# Antibody Fv recognition of PolX

The target was the DNA polymerase/3'-5' exonuclease PolX from Verrucomicrobiota, possibly a single domain of it: MMEKNDIASVLDEIATFMELTGENPFKIRAYSAGARILENMTEDLGEVIASGKLADIPGLGEALVDKITTLRRDGVLPFHQKLKASIPAGLLEVMQIPGSARRRSARSGRSSPSRISRN

The starting Fv, numbered sequentially along each chain: VH: DVQLQESGPSLVKPSQTLSLTCSVTGDPFGFVFWSWIRKFPGNRLEYMGYVSILGVTYYNPSLKSRISITRDTSKNQYYLDLNSVTTEDTATYYCANDELDYWGQGTLVTVSA VL: DIVLTQSPATLSVTPGNSVSLSCRASQSVGTNLHWYQQKSHESPRLLIKYASTRHSGIPSRFRGRGRGTRFRLSINSVETEDFGMYFCQQDYSLTDTFGGGTKLEIK

The predicted pose of the binder on its target:
């Protein structure tokens, strides 16, 4: 069961991967906007999904509602995994800024971060 | 209005390399990788692997030492090479898109001496 | 690999009657289970995606259901054009796998 802010991060990743593969800009913006909606939500996501009210939130279309629900329930989204599998590993490293891989060493003494693509 | 079509030899000798081409026409906007699948006599389907639009490949572990999937984006063509074939590689070979909702018509390849 | 087991292997039906086909996965695939039809000398045709969503252009007599490890495809009032092979396919894992198929034939 995935927490709300982790789900938002996955939606942002999907938007980034869609940008790299040349997807429709309206779709890309929908995923980014969905991430912001989840981050700013004050209600408990589990309760919102259980009551069926996730679909009532402006900016969350049927496809996003299904994907958010899947991520909450399963902690993984096969759509996301397949899209990620299309991206070269070196590019994934740069975009994720995995301070987690390189920056943990540097973070303990030095520098931080981010080479995330602009958009 | 995307169409896929496989081409290549229909007969290959054992120990040789099976080489097939998938030609794509129409506008494949939104597709992120291209797959190869084969169907053996007896109706068993096997996913072979893919190449992504950014050049990443994935191969079924059962084929990993023998398979290569490549592309020429200027021609909208995607290629399958399967090395060291045996009669057990006799199958109908299909190319398909990422979600497997667009398929070529398939090409039968027989491996025989 | 995730093994998909389809049953029955062959299903004989008189046109106009309804049938149900089964697909069982060796481990959970969530709703990442899809159904295909393949007629003689044709390529596979996607019928149902994500367990229950009909693909564009698929008649409403085809319905899918299930989640996890057990899935069914129902065909209400089978038509003569429906005879052929039916396959389930999962894409939950990186290596897609297919069921062994169910042959739908005229009784």
């Amino acid at each position: 069961m995935m927490e709300k802010n982790d789900i938002a991060s996955v939606l942002d990743e999907i938007a980034t991967f869609m940008e790299l593969t040349g997807e429709n800009p309206f779709k890309i913006r929908a995923y980014s906007a969905g991430a912001r909606i989840l981050e700013n939500m004050t209600e408990d996501l589990g309760e919102v999904i259980a009551s069926g009210k996730l679909a009532d939130i402006p900016g969350l279309g049927e496809a996003l509602v299904d994907k958010i629900t899947t991520l909450r329930r399963d902690g993984v989204l096969p759509f996301h995994q397949k899209l990620k599998a299309s991206i070269p590993a070196g590019l994934l490293e740069v975009m994720q800024i995995p301070g987690s891989a390189r920056r943990r060493s540097a973070r303990s003494g030095r520098s931080s971060p981010s080479r995330i693509s602009r958009n | 209005d995307v169409q896929l079509q496989e081409s290549g030899p229909s007969l290959v000798k054992p120990s040789q390399t099976l080489s097939l081409t998938c030609s794509v026409t129409g506008d494949p906007f939104g597709f992120v990788f291209w797959s190869w699948i084969r169907k053996f006599p007896g109706n068993r389907l096997e996913y072979m692997g893919y190449v992504s639009i950014l050049g990443v490949t994935y191969y079924n572990p059962s084929l990993k030492s023998r398979i290569s999937i490549t592309r020429d984006t200027s021609k909208n063509q995607y290629y399958l090479d399967l090395n060291s074939v045996t009669t057990e590689d006799t199958a109908t070979y299909y190319c398909a898109n990422d979600e497997l909702d667009y398929w070529g018509q398939g090409t039968l390849v027989t491996v025989s001496a | 690999d995730i093994v998909l087991t389809q049953s029955p292997a062959t299903l004989s039906v008189t046109p106009g009657n309804s049938v149900s086909l089964s697909c069982r996965a060796s481990q959970s695939v969530g709703t990442n289970l899809h159904w295909y039809q393949q007629k003689s000398h044709e390529s596979p045709r996607l019928l149902i995606k994500y367990a229950s969503t009909r693909h564009s252009g698929i008649p409403s007599r085809f319905r899918g259901r299930g989640r996890g490890t057990r899935f069914r495809l129902s065909i209400n009032s089978v038509e003569t054009e429906d005879f052929g092979m039916y396959f389930c396919q999962q894409d939950y894992s990186l290596t897609d796998t297919f069921g062994g198929g169910t042959k739908l034939e005229i009784k």

All structures and binding outcomes here are computed predictions, not experimental measurements.

## 1. Heavy-chain Y50W

Heavy-chain Y50W brought a predicted affinity gain. The starting design had no reliable binding pose, whereas the new CDR-H2 tryptophan packed against a target helix at Ser86, its broader ring plausibly offering a better seat. This design became the reference, the best so far and the basis for further mutations.

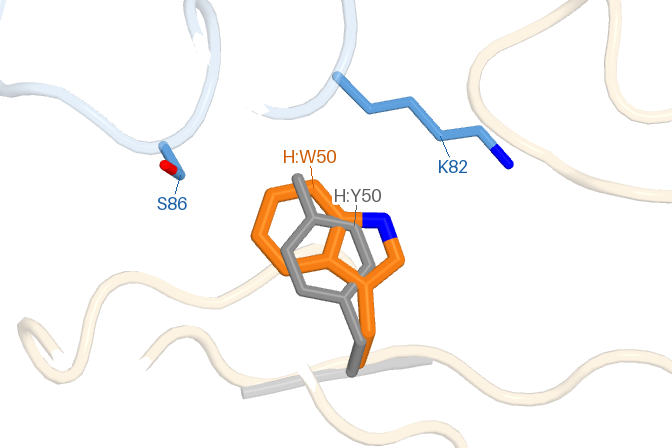
Heavy-chain Y50W near target Lys82 and Ser86, with the old binder overlaid on the new pose (old side chain gray, new orange, target blue). Only one of the repeated predictions is pictured each time, with dashes for its possible hydrogen bonds; the text counts only contacts that most of the models share.

## 2. Light-chain Y50S

All told, the light-chain Y50S variant was predicted to bind no differently. The CDR-L2 tyrosine had rested on target Asp66 and Thr70; serine only grazed these and Arg73. The pose shifted, and light-chain Lys49 lost its salt bridges to target Glu62 and Asp66, while light-chain Asp91 gained packing on target Pro78, perhaps compensating. The reference stood.

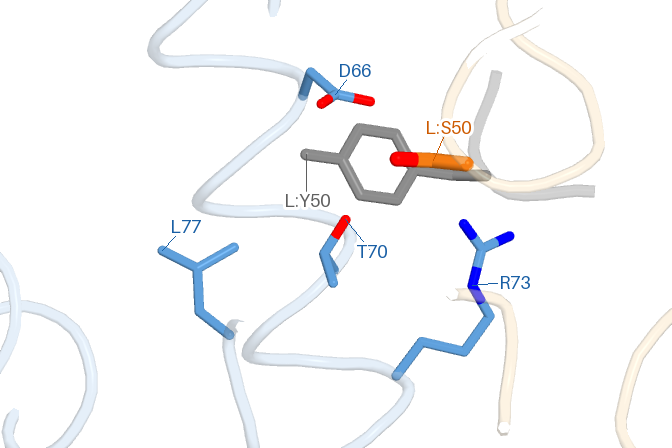
Light-chain Y50S with target Asp66, Thr70, Arg73 and Leu77.

## 3. Heavy-chain F31R + V56I

In this model, heavy-chain F31R + V56I appeared to weaken binding, and the pair was dropped. Phe31 in CDR-H1 had brushed target Glu23, and Val56 in CDR-H2 had packed against target Ser86 and Pro88. The variant had no dependable pose, and either the new charge or the added bulk could have been responsible.

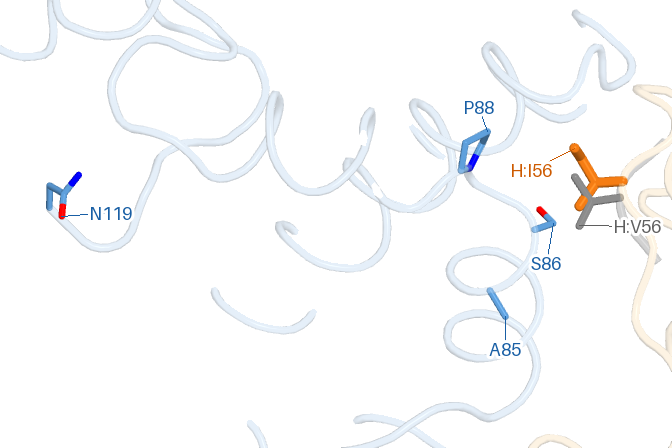
Heavy-chain V56I with target Ala85, Ser86, Pro88 and Asn119.

## 4. Heavy-chain D27G

Heavy-chain D27G left predicted affinity at parity. The pose moved, but neither aspartate nor glycine at this CDR-H1 position held a lasting contact with the target. Aspartate was kept.

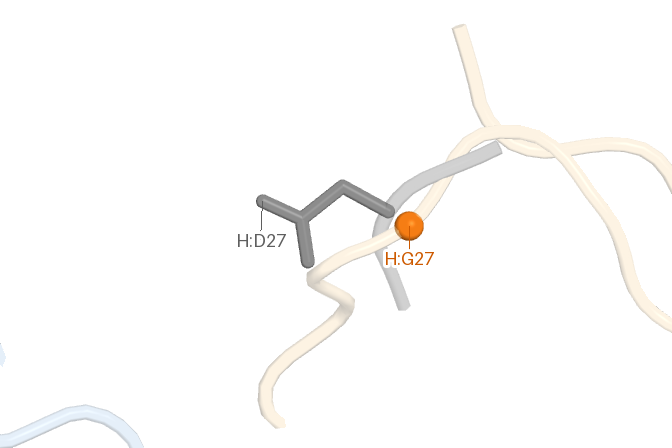
Heavy-chain D27G, with the old binder overlaid on the new pose and no target residue near enough to draw.

## 5. Light-chain Y50W

Overall, the light-chain Y50W variant was expected to bind more weakly and was set aside. Tyrosine's packing on target Asp66 and Thr70 gave way to an uncertain pose. Since serine had been tolerated, the larger ring may have been too bulky for this helix face.

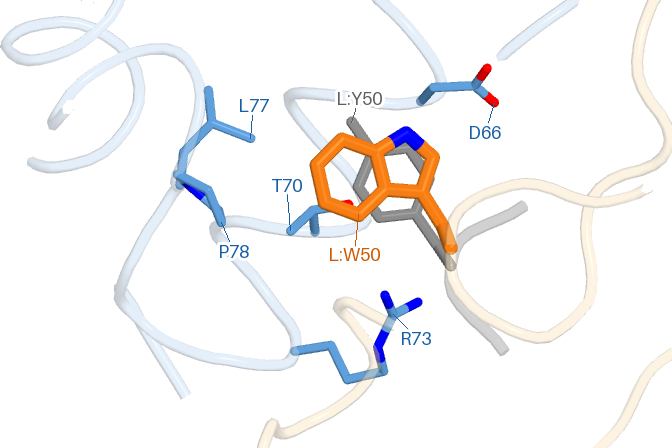
Light-chain Y50W with target Asp66, Thr70, Arg73, Leu77 and Pro78.

## 6. Light-chain G30Q

In the model, light-chain G30Q left the Fv no better or worse at binding. Glutamine in CDR-L1 packed against target Asp74, which glycine had scarcely reached, and light-chain Thr31 gained a hydrogen bond to target Arg73. The extra contacts brought no evident benefit, and the reference remained.

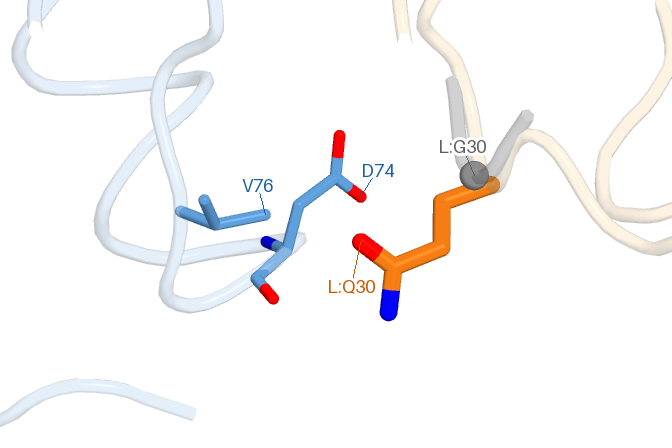
Light-chain G30Q with target Asp74 and Val76.

## 7. Heavy-chain D98E + light-chain K49L

Heavy-chain D98E + light-chain K49L produced a predicted affinity loss and was not kept. Asp98 in CDR-H3 had only skimmed target Phe79, but framework Lys49 had formed salt bridges with target Glu62 and Asp66. No reliable pose remained. Leucine cannot pair with those acids, a plausible cause, although neither mutation was tested alone.

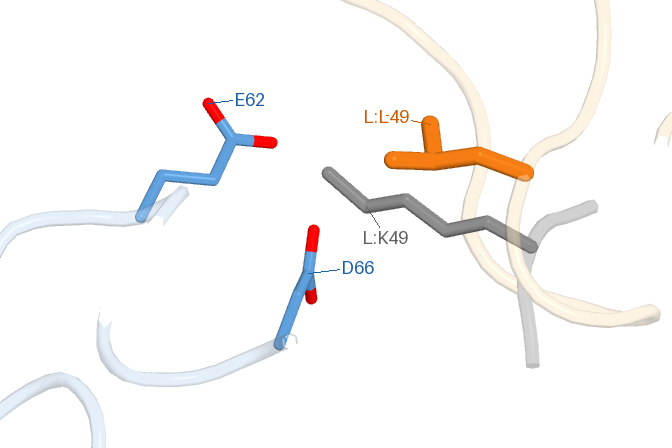
Light-chain K49L with target Glu62 and Asp66.

## 8. Heavy-chain E99M

On balance, the heavy-chain E99M variant was computed to bind more weakly. Glu99 in CDR-H3 had formed a salt bridge with target Lys67; with methionine, the Fv could not be placed with confidence. Methionine has similar reach but no charge, suggesting that the ion pair helped anchor the complex. Glutamate stayed.

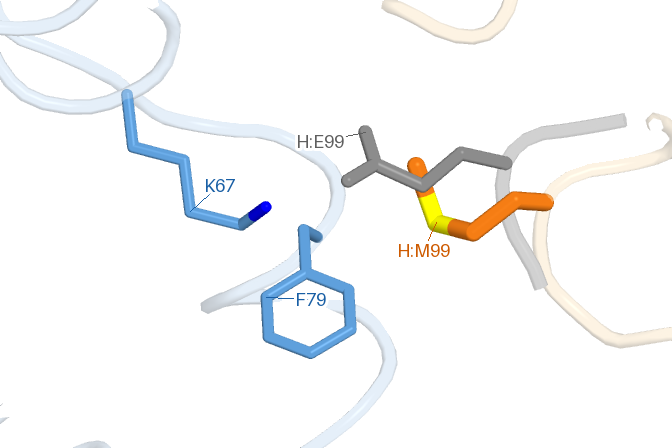
Heavy-chain E99M with target Lys67 and Phe79.

## 9. Heavy-chain G30A + light-chain Y92L

In this model, heavy-chain G30A + light-chain Y92L appeared to improve binding, and both entered the reference. Ala30 in CDR-H1 preserved glycine's backbone hydrogen bond to target Lys27. Leu92 in CDR-L3 grazed target Pro78, as tyrosine had, and also Val76. New packing joined heavy-chain Val32 to target Thr21 and light-chain Asp91 to target Pro78. The loops may have settled more favorably, but this design could not apportion the credit.

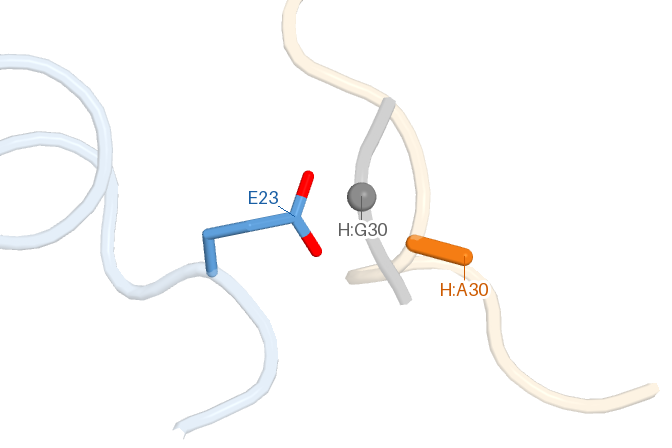
Heavy-chain G30A near target Glu23, with the old binder overlaid on the new pose.

## 10. Heavy-chain F33L + light-chain D91N

Heavy-chain F33L + light-chain D91N gave about the same predicted affinity. Leucine in CDR-H1 took over phenylalanine's packing on target Lys82, and asparagine in CDR-L3 packed on target Pro78 as aspartate had. These contacts apparently required neither the ring nor the charge. The reference was unchanged.

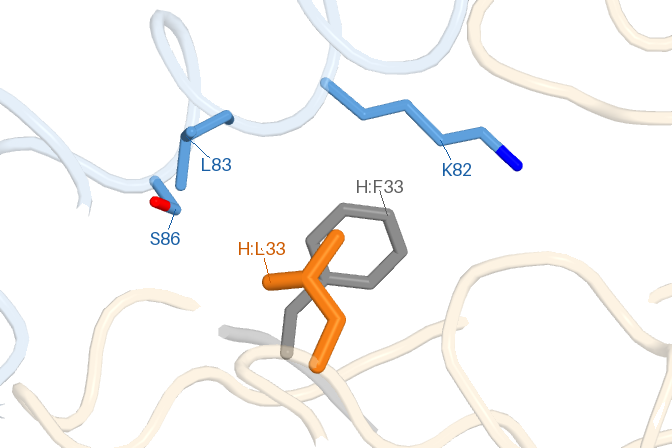
Heavy-chain F33L with target Lys82, Leu83 and Ser86.

## 11. Light-chain G30L

All told, the light-chain G30L variant was predicted to bind more strongly, and it became the reference. Leucine turned glycine's glancing contact with target Asp74 into packing, joined by light-chain Thr31. Heavy-chain Asp27 gained a hydrogen bond to target Asn24, while heavy-chain Val32 lost its packing on target Thr21. Glutamine had also reached Asp74 without benefit, so leucine's branched, nonpolar shape may have mattered, perhaps by being cheaper to strip of water.

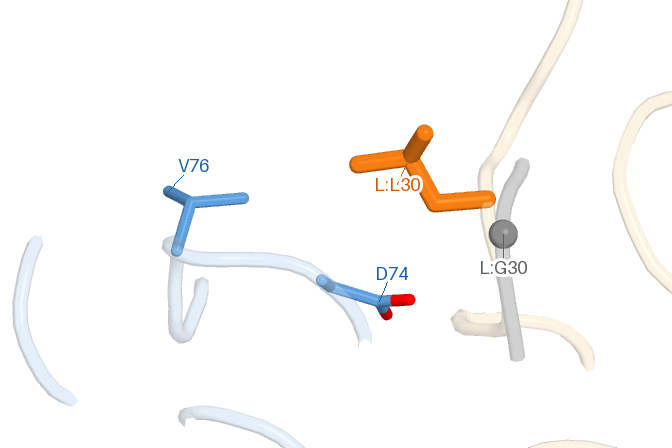
Light-chain G30L with target Asp74 and Val76.

## 12. Light-chain Y50R

As modelled, light-chain Y50R neither helped nor hurt binding, and tyrosine stayed. Arginine kept the packing on target Asp66 and Thr70, adding a salt bridge to the former and a hydrogen bond to the latter. Possibly offsetting this, hydrogen bonds were lost between heavy-chain Asp27 and target Asn24, and between the light-chain Thr31 backbone and target Asp74.

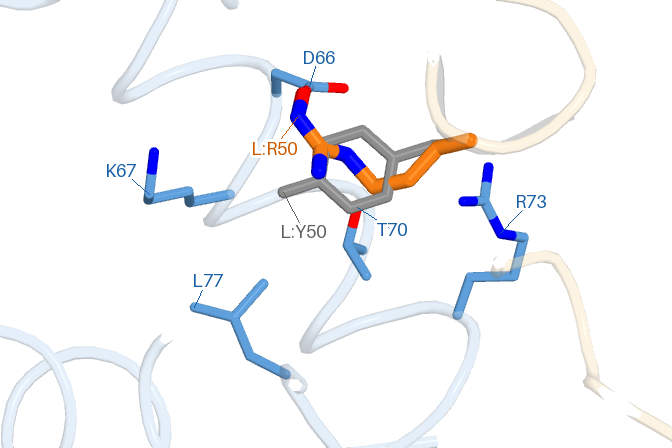
Light-chain Y50R with target Asp66, Lys67, Thr70, Arg73 and Leu77.

## 13. Heavy-chain A30G

The heavy-chain A30G reversion caused a predicted affinity loss, so alanine was retained. The backbone hydrogen bond to target Lys27 survived, and heavy-chain Val32 gained packing on target Glu23. However, heavy-chain Asp27 lost its bond to target Asn24, and light-chain Arg67 no longer packed on target Arg73. This isolated a benefit of alanine, which may restrain CDR-H1 where glycine leaves it flexible.

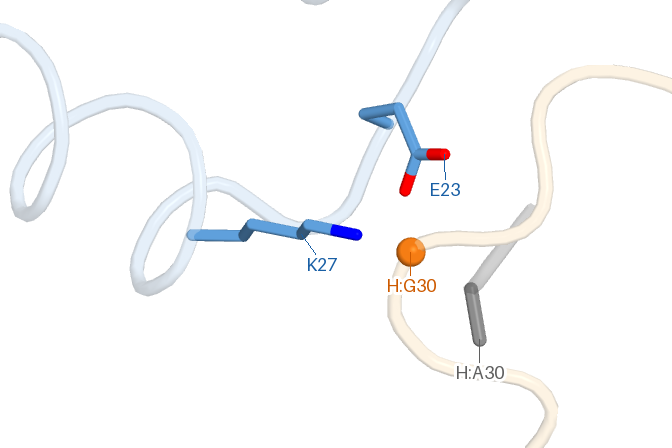
Heavy-chain A30G with target Glu23 and Lys27.

## 14. Heavy-chain W50Y + E99D

Overall, the heavy-chain W50Y + E99D variant was expected to bind far more weakly and was discarded. Tryptophan had packed on target Ala85 and Ser86; tyrosine merely brushed these and Lys82. Aspartate kept the salt bridge to target Lys67 but lost glutamate's packing on target Phe79. Heavy-chain Ser52 and Leu54 also lost packing on target Ser86 and Pro88, respectively, though heavy-chain Val32 reached target Met18. Both smaller side chains may have loosened the fit.

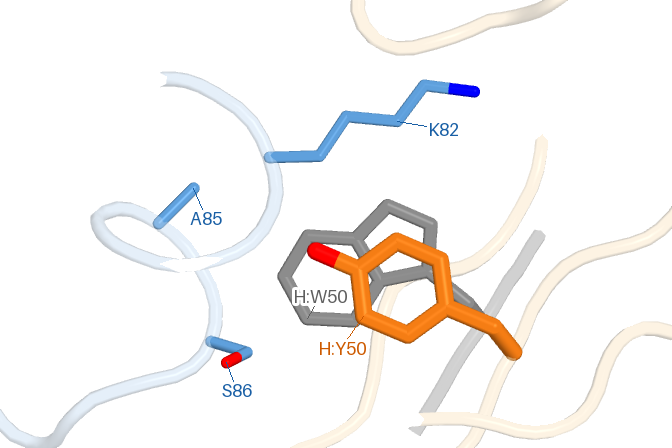
Heavy-chain W50Y with target Lys82, Ala85 and Ser86.

## 15. Light-chain N32S + D91N

In this model, light-chain N32S + D91N appeared to make the Fv much better at binding, giving a new reference. In CDR-L1, Asn32 had packed on target Pro78, whereas serine only skimmed it and Asp74. Asn91 now packed on Pro78, where aspartate had by then made only faint contact with it and Lys82. Heavy-chain Val32 gained packing on target Glu23, while heavy-chain Asp27 and Ser52 lost their hold on target Asn24 and Ser86, respectively.

Serine may have made room for Asn91, since D91N had brought no gain alongside heavy-chain F33L. Neither mutation was isolated, however, and the contacts did not explain so large an effect.

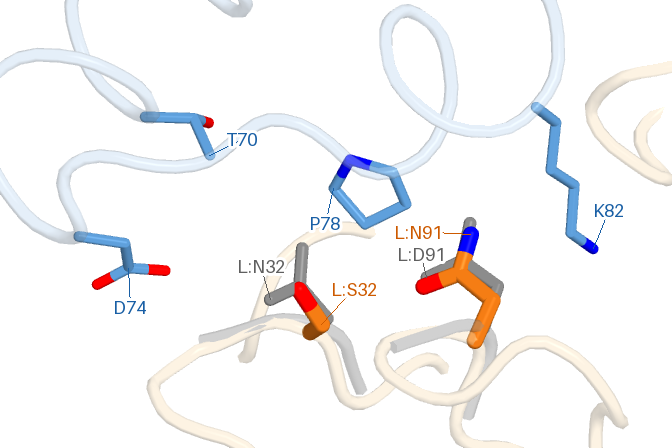
Light-chain N32S + D91N with target Thr70, Asp74, Pro78 and Lys82.

## 16. Heavy-chain S52H + light-chain L92F

Heavy-chain S52H + light-chain L92F lowered predicted affinity, and the reference stood. Histidine in CDR-H2 packed on target Thr21 and Ser86, where serine had just touched Ser86. Phenylalanine kept leucine's slight contact with target Val76 but not Pro78. Heavy-chain Phe33 gained packing on target Leu83 and Ser86, and heavy-chain Trp50 exchanged target Ala85 for Lys82. Heavy-chain Val32 lost its packing on target Phe79 and Leu83, suggesting that the added bulk disturbed a useful hydrophobic contact.

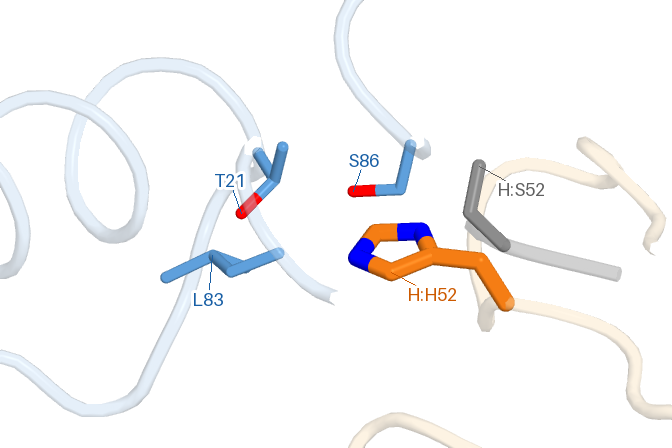
Heavy-chain S52H with target Thr21, Leu83 and Ser86.

## The final design

Design 15 was the best overall, with a confidently modelled interface and far stronger predicted binding than the start. It carried heavy-chain G30A + Y50W and light-chain G30L + N32S + D91N + Y92L.

Final sequence: VH: DVQLQESGPSLVKPSQTLSLTCSVTGDPFAFVFWSWIRKFPGNRLEYMGWVSILGVTYYNPSLKSRISITRDTSKNQYYLDLNSVTTEDTATYYCANDELDYWGQGTLVTVSA VL: DIVLTQSPATLSVTPGNSVSLSCRASQSVLTSLHWYQQKSHESPRLLIKYASTRHSGIPSRFRGRGRGTRFRLSINSVETEDFGMYFCQQNLSLTDTFGGGTKLEIK

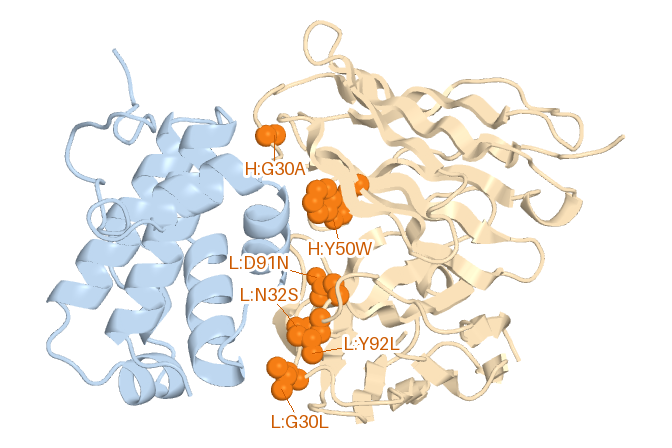
The final complex, with the target pale blue, the binder pale orange and side chains that differ from the start as orange spheres.

## What the predictions favored against PolX

The predictions favored a mostly nonpolar heavy-chain surface: tryptophan at 50 against target Ala85 and Ser86, with Val32 on target Phe79 and Leu83, and Leu54 and Val56 on target Pro88. Heavy-chain position 30 preferred alanine to glycine. On the light chain, they favored leucine at 30 against target Asp74, and a small Ser32 paired with a neutral Asn91 at target Pro78.

Complementary charges completed the modelled interface. Heavy-chain Glu99 paired with target Lys67, and light-chain Lys49, Arg67 and Asp96 with target Asp66, Asp74 and Lys82, respectively. Of these, only Glu99 was tested alone.

The predictions argued against removing that glutamate's charge or placing tryptophan at light-chain 50, which otherwise tolerated serine, tyrosine and arginine. With less certainty, they also discouraged losing light-chain Lys49, or enlarging heavy-chain 52 and light-chain 92 together.